The target was the transcription elongation factor GreA.

Target sequence: MTATSENVAWLTQDAYDRLKQELEHLMGPARLEIAKRIEEARAEGDLSENGGYHAAKEEQGKQEARIHQLQQLLQRAQVGDPPDDGVVEPGMIVEIRFEGDDDVERFLLGSRELASLDNSVDLDVYSLKSPLGAAISGKKVGDTASYQAPNGSTITVEVVSAKPYGA

Starting minibinder sequence: SSPREETEALIRDIEILLAYVKEQMKRTKDPDRKRKLRDLFENLIALRIFLRKNPNIKITNAIVKENILLIVRYIGMVVEQ

A model of the two together, with the target as the first chain:
């Protein structure tokens, strides 16, 4: 895995297509529709009913923010899965076992944008720069890794599973 | 009770807290509370590791007391939310 892997957003073809359709809708019909609502409120002198005009302006701002978010995501998108070779990489669901613990902990490594695509999945996201994320990055399933707890103690984990998101 | 019995009892208490914290992390949507729960979880894990490596340490030992106080502080932060 290269040093630039953090910038790639791995998406399924279906997810890419859905996000692209959302972006096209927001940049075209939705943008036009909200602009029309704002203009109609101004033309009718309806600004004295400030709630409707201000609500439309607030929605416009939310839509423009979403447009920028989607543009950034799609510029970085790679359609497909990261390699399923048992090496911990960004965009994977990782399971670890803390030393002395029987249970595994399950989380998404390094992609909050990918996690937001599936609102039905409530996984914690660990950044590649977190002590845990840094320690396991590049490890293979079966490897151990160590990092410092907030209290300064060394924590050791075993990598139990690393699978591409959606696999 | 002996120091070994006391460390074993503390480990059992830690395991109960770990199970509770894991359930709370699944249910919590607030990012700040999730972060505090994650820190609490890791501190609990670290203390358990220390106690398992030092089964005859007295729970009045300065290192044990310091870690317990840190855990109590994190519990207070999580409960206040």
């Amino acid at each position: 895995m290269t040093a630039t892997s953090e910038n790639v957003a791995w998406l399924t073809q279906d997810a890419y297509d859905r996000l692209k359709q959302e972006l096209e809708h927001l940049m075209g019909p939705a943008r036009l529709e909200i602009a029309k609502r704002i203009e109609e409120a101004r033309a009718e002198g309806d600004l004295s009913e400030n709630g409707g005009y201000h609500a439309a302006k607030e929605e416009q701002g939310k839509q423009e923010a979403r447009i920028h978010q989607l543009q950034q995501l799609l510029q970085r998108a790679q359609v497909g899965d990261p390699p399923d070779d048992g090496v911990v990489e960004p965009g994977m669901i990782v399971e670890i076992r803390f030393e002395g613990d029987d249970d595994v902990e399950r989380f998404l490594l390094g992609s909050r944008e990918l996690a937001s695509l599936d609102n039905s999945v409530d996984l914690d996201v660990y950044s590649l720069k977190s002590p845990l994320g840094a320690a396991i990055s590049g490890k293979k399933v079966g490897d151990t890794a160590s990092y410092q707890a907030p209290n300064g103690s060394t924590i050791t984990v075993e990598v139990v599973s690393a699978k591409p998101y959606g696999a | 009770s002996s120091p070994r019995e006391e460390t074993e009892a503390l480990i059992r208490d830690i395991e109960i807290l770990l199970a509770y914290v894991k359930e709370q992390m699944k249910r919590t949507k607030d990012p700040d509370r999730k972060r505090k729960l994650r820190d609490l979880f890791e501190n609990l894990i670290a203390l358990r590791i220390f106690l398992r490596k030092n089964p005859n340490i007295k729970i009045t030992n300065a290192i044990v007391k310091e870690n317990i106080l840190l855990i109590v502080r994190y519990i207070g932060m999580v409960v206040e939310q």

All structures, and every gain, loss or lack of change described here, were computed rather than measured.

The first mutant, p.Glu42Asn + p.Leu70Phe, gave a predicted gain over the starting design. On binder helix 2, Glu42 had only grazed the target, whereas the shorter, neutral Asn42 hydrogen-bonded to target Tyr147 and packed against it, Ala149 and Ile155. On helix 3, Phe70 added target Pro150 to the Asn151 contact made by leucine. Either improvement in fit could have contributed, and this mutant became the reference.

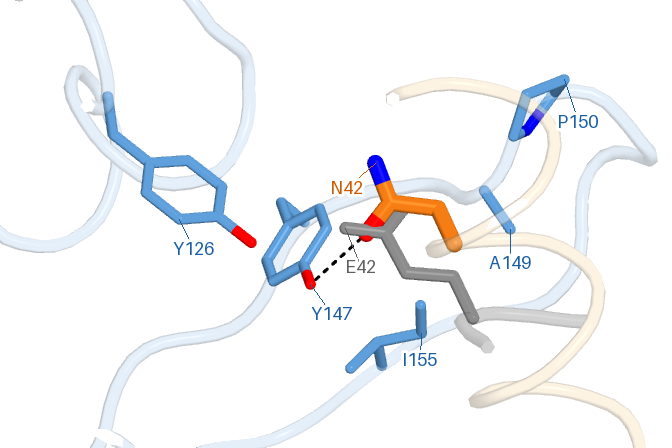
Binder p.Glu42Asn near target Tyr147, Ala149 and Ile155, with the old side chain gray, the new one orange and target residues blue. Here and below, any dashes link polar atoms that lie close in one sampled model; a bond that most other predictions lack is treated as absent in the text.

With p.Lys26Arg + p.Arg48Glu, predicted affinity fell sharply, and no reliable complex was obtained. Binder Lys26, on helix 1, had formed a salt bridge with target Asp122, and Arg48, on helix 2, with target Asp101. Arginine preserved the first charge, but glutamate reversed the second, making repulsion from Asp101 the likelier cause.

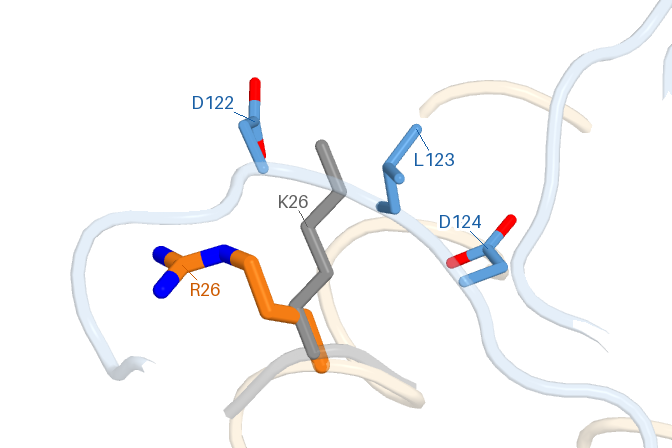
Binder p.Lys26Arg, overlaid on the reference pose, near target Asp122, Leu123 and Asp124.

The mutant p.Arg38Met + p.Phe70Lys was predicted to be harmless but no better, and was not retained. On helix 2, Met38 still packed against target Tyr126 but lost arginine's hydrogen bonds to that residue and the Val125 backbone. Lys70 only brushed target Asn151, while binder Lys26 gained contact with target Asp124. The lost interactions were apparently dispensable or offset.

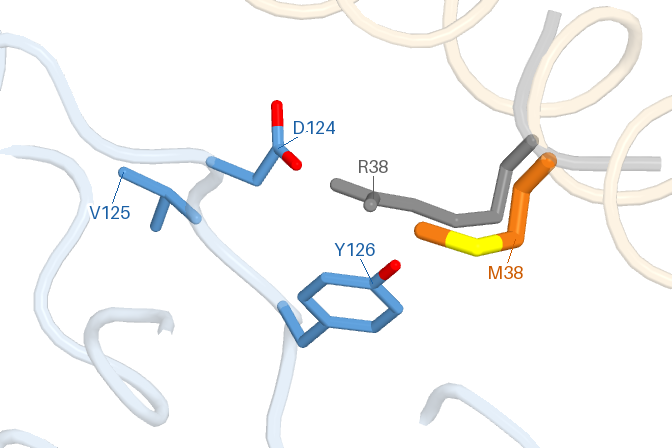
Binder p.Arg38Met beside target Asp124, Val125 and Tyr126.

A large predicted loss followed p.Arg38Met + p.Asn42Met, which could not be placed reliably on the target. Since Met38 had just been tolerated, suspicion fell on Met42, whose longer, nonpolar side chain could not reproduce the hydrogen bond to target Tyr147.

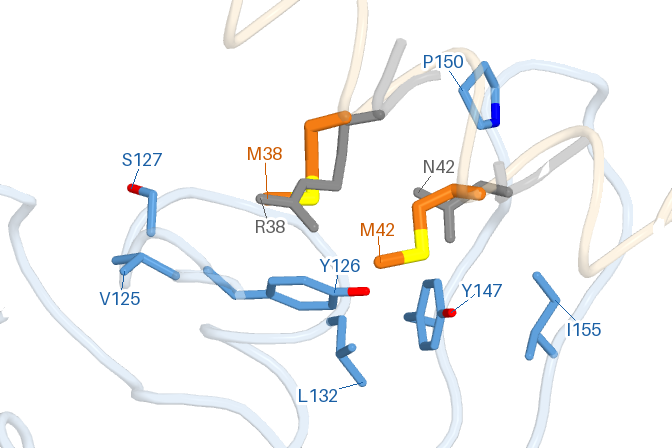
Binder p.Asn42Met + p.Arg38Met near target Tyr126, Tyr147 and Ile155.

Predicted affinity fell with p.Lys26Glu + p.Asn42Glu. Glu26 gave up the salt bridge to target Asp122, and Glu42 exchanged the hydrogen bond and close packing around target Tyr147 for marginal contacts. Binder Arg52 and Phe70 also lost their interactions with target Asp101 and Asn151, respectively. Both new carboxylates seemed poorly matched, one facing an acid and the other a largely nonpolar patch.

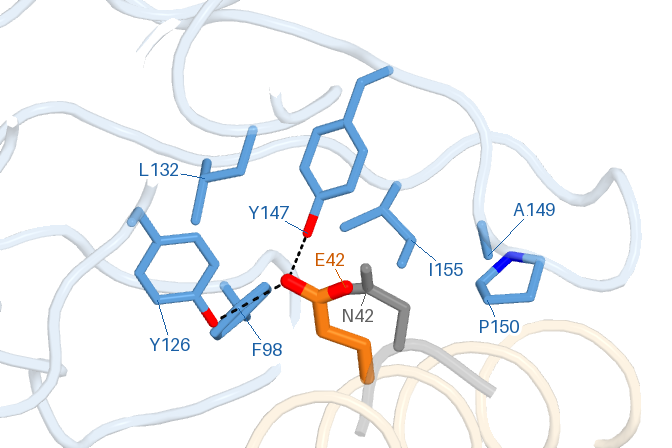
Binder p.Asn42Glu near target Tyr126, Leu132, Tyr147 and Ile155.

The combination p.Lys22Tyr + p.Ala46Arg was predicted to be very harmful, leaving the binding mode unresolved. Tyrosine removed the helix 1 salt bridge from binder Lys22 to target Glu105. On helix 2, arginine put a long, charged side chain where alanine had rested against target Ile155. Lost attraction, crowding or both may have been responsible.

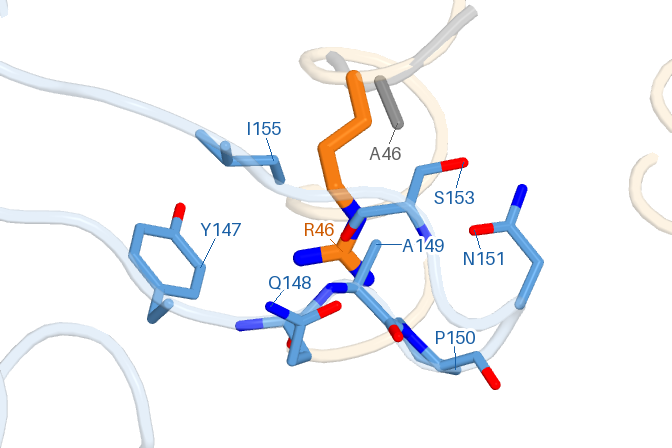
Binder p.Ala46Arg, overlaid on the reference pose, near target Ala149, Ser153 and Ile155.

For p.Asn42Val + p.Arg52His, the predicted loss was large and no credible complex emerged. Valine could not hydrogen-bond to target Tyr147, and its branched side chain is poorly suited to helices. Histidine, shorter and mostly uncharged, was unlikely to maintain the salt bridge from binder Arg52, on helix 2, to target Asp101.

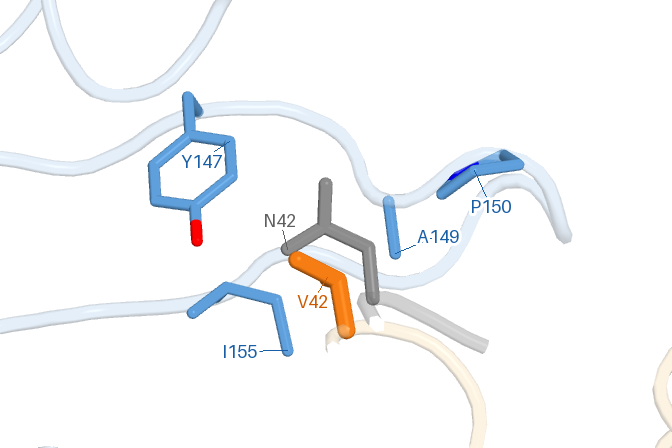
Binder p.Asn42Val beside target Tyr147, Ala149, Pro150 and Ile155.

With p.Lys26Arg + p.Asn43Leu, predicted affinity rose sharply. On helix 2, Asn43 had packed against target Pro150 and hydrogen-bonded to the Asn151 backbone; Leu43 packed against both residues without that bond. Arg26 only skimmed target Asp122, Leu123 and Asp124, losing lysine's salt bridge in this model. Nonpolar burial against the proline, perhaps with leucine's preference for helices, was a plausible explanation, although neither replacement was tested alone. This mutant became the reference.

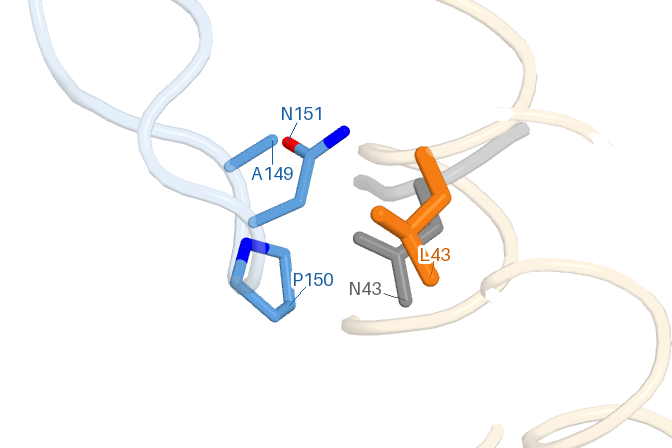
Binder p.Asn43Leu beside target Ala149, Pro150 and Asn151.

The mutant p.Asp39Val + p.Ile49Tyr produced a large predicted loss and no dependable pose. On helix 2, Asp39 had packed against target Pro150, and Ile49 against target Glu99. Valine may have weakened the helix, or the bulky tyrosine may not have fitted beside the Glu99 loop.

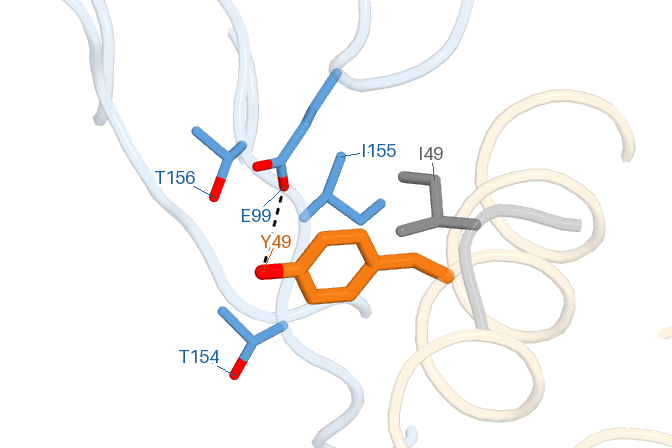
Binder p.Ile49Tyr near target Glu99, Thr154, Ile155 and Thr156.

Predicted affinity dropped steeply with p.Asn42Glu + p.Leu43Ser. Glu42 still lay against target Tyr147 but lost the hydrogen bond and the packing with Ala149 and Ile155, while the small Ser43 scarcely reached target Pro150 and Asn151. New contacts from binder Phe41 to target Glu105 and from binder Phe70 to Pro150 evidently did not compensate.

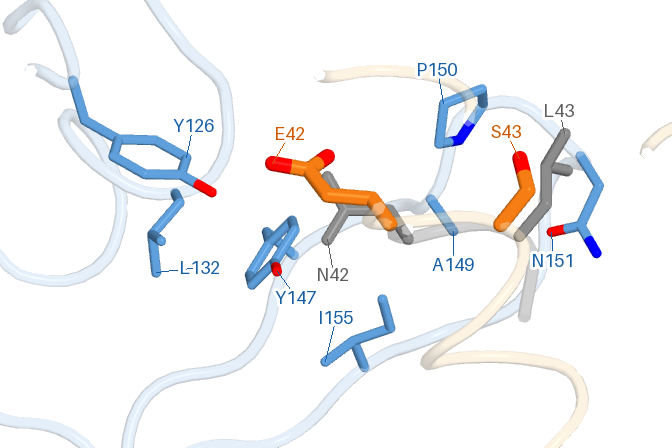
Binder p.Asn42Glu + p.Leu43Ser near target Tyr147, Pro150, Asn151 and Ile155.

The pair p.Leu43Glu + p.Ile45Pro was predicted to be strongly harmful, with no well-defined complex. Glutamate introduced a charge where leucine had covered target Pro150. Proline displaced an isoleucine that had packed against target Phe98 and Ile155 and, lacking a backbone amide hydrogen, probably distorted binder helix 2.

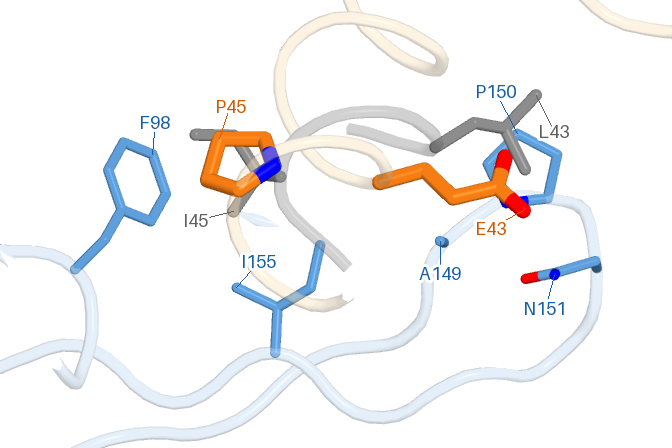
Binder p.Leu43Glu + p.Ile45Pro, overlaid on the reference pose, near target Phe98, Pro150 and Ile155.

A large predicted loss accompanied p.Ile49Tyr + p.Lys53Tyr, whose position on the target remained uncertain. Both original binder residues had engaged target Glu99, Ile49 by packing and Lys53, at the end of helix 2, through a salt bridge. The tyrosines removed the complementary charge and may have crowded this loop.

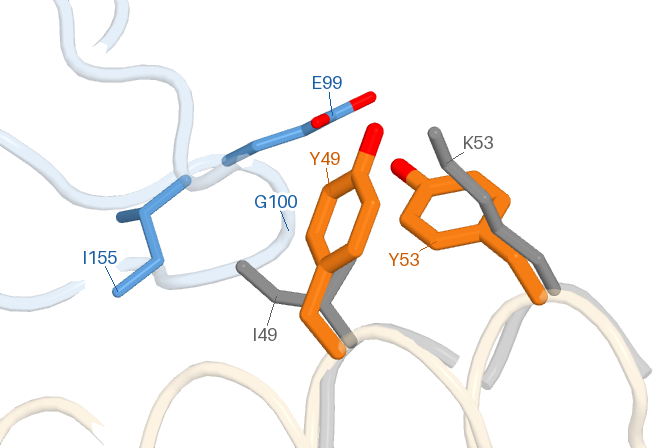
Binder p.Lys53Tyr + p.Ile49Tyr, overlaid on the reference pose, near target Glu99, Gly100 and Ile155.

The mutant p.Ile49Leu + p.Lys65Glu yielded a predicted gain and became the reference. Leu49 packed against target Glu99 as isoleucine had, and position 65, on helix 3, made no persistent target contact with either side chain. Binder Ala46 lost its packing with target Ile155, and binder Arg52 its salt bridge to target Asp101. The contacts therefore did not explain the gain.

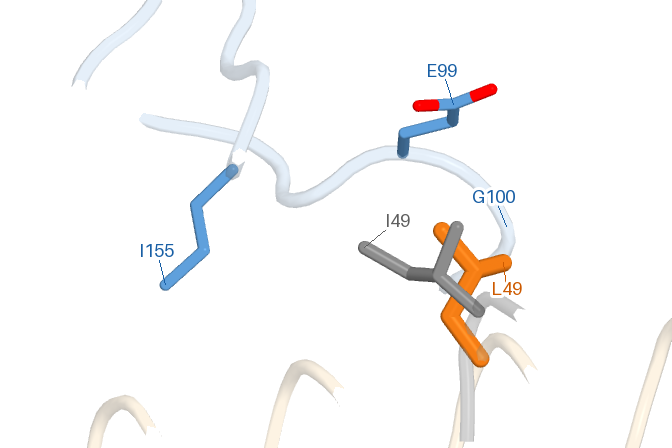
Binder p.Ile49Leu near target Glu99, Gly100 and Ile155.

With p.Leu43Phe + p.Leu49Tyr, predicted affinity fell steeply, and no convincing pose was found. Aromatic rings replaced the leucines that had packed against target Pro150 and Asn151 on one side and Glu99 on the other. All three mutants carrying Tyr49 had now fared badly, suggesting limited room there and leaving the effect of Phe43 unclear.

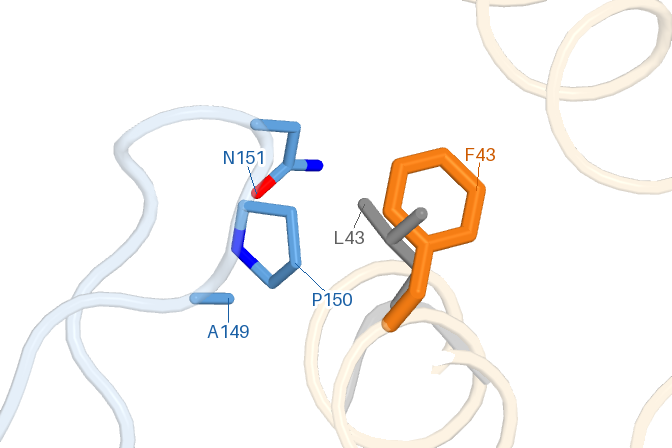
Binder p.Leu43Phe beside target Ala149, Pro150 and Asn151.

Predicted affinity was essentially unchanged by p.Met25His + p.Arg48Lys, which was not carried forward. On helix 1, Met25 had hardly reached target Asp124 and Tyr126; His25 packed against both and hydrogen-bonded to Asp124. Lys48 preserved the salt bridge to target Asp101. Binder Ala46 and Arg52 regained their Ile155 and Asp101 interactions, but binder Leu49 and Lys53 lost theirs with target Glu99, so the changes may have cancelled.

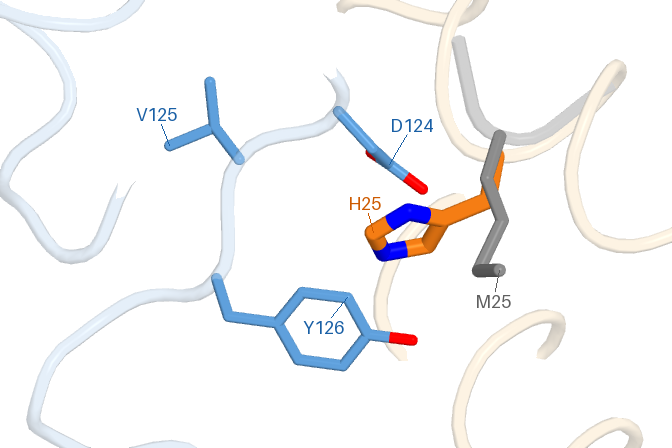
Binder p.Met25His beside target Asp124, Val125 and Tyr126.

The mutant p.Arg38Glu + p.Leu43Lys showed a large predicted loss and lacked a reliable binding mode. Arg38 had packed against target Tyr126, and glutamate brought a shorter, negative side chain near an already acidic stretch of the target. Lysine placed a charge at the leucine contact with target Pro150 and Asn151. Either could have been unfavorable.

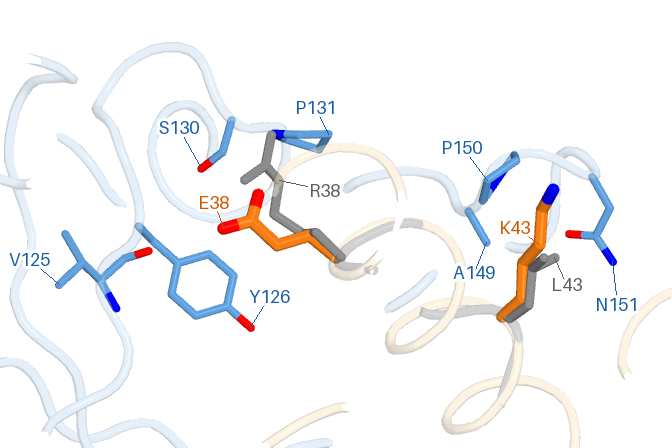
Binder p.Arg38Glu + p.Leu43Lys, overlaid on the reference pose, near target Tyr126, Pro150 and Asn151.

The best design overall carried p.Lys26Arg + p.Glu42Asn + p.Asn43Leu + p.Ile49Leu + p.Lys65Glu + p.Leu70Phe. It showed a large predicted gain over the starting design and a confidently modelled interface, in which binder Arg26 did form a salt bridge with target Asp122.

Final sequence: SSPREETEALIRDIEILLAYVKEQMRRTKDPDRKRKLRDLFNLLIALRLFLRKNPNIKITNAIVEENILFIVRYIGMVVEQ

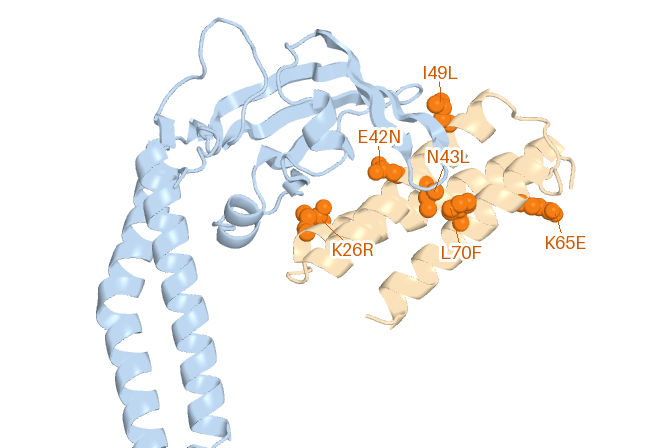
The final complex, with the target pale blue, the binder pale orange and side chains that differ from the start as orange spheres.

Taken together, the predictions favored an interface carried by binder helix 2. At its center were a small, neutral hydrogen-bonding residue, Asn42, against target Tyr147, Ala149 and Ile155, and an aliphatic Leu43 against target Pro150 and Asn151. Hydrophobic Phe41 and Ile45 covered target Phe98, Leu49 lay against target Glu99, and a long side chain at position 38, arginine or methionine, suited target Tyr126. From helix 3, Asn67, Phe70 and Tyr74 supported the contact with the target Pro150–Asn151 loop, although the ring at position 70 appeared dispensable.

Around this center, the predictions favored positive binder residues facing target acids: Lys22 with Glu105, Arg26 with Asp122, arginine or lysine at 48 with Asp101, and Lys53 with Glu99, with Arg52 nearby at the Gly100 backbone. They disfavored mutants with glutamate at binder positions 26, 38 or 48, departures from Asn42, serine or charged residues at 43, proline within helix 2, and bulky side chains at 46 or 49. Because replacements were always made in pairs, these individual preferences remained inferences.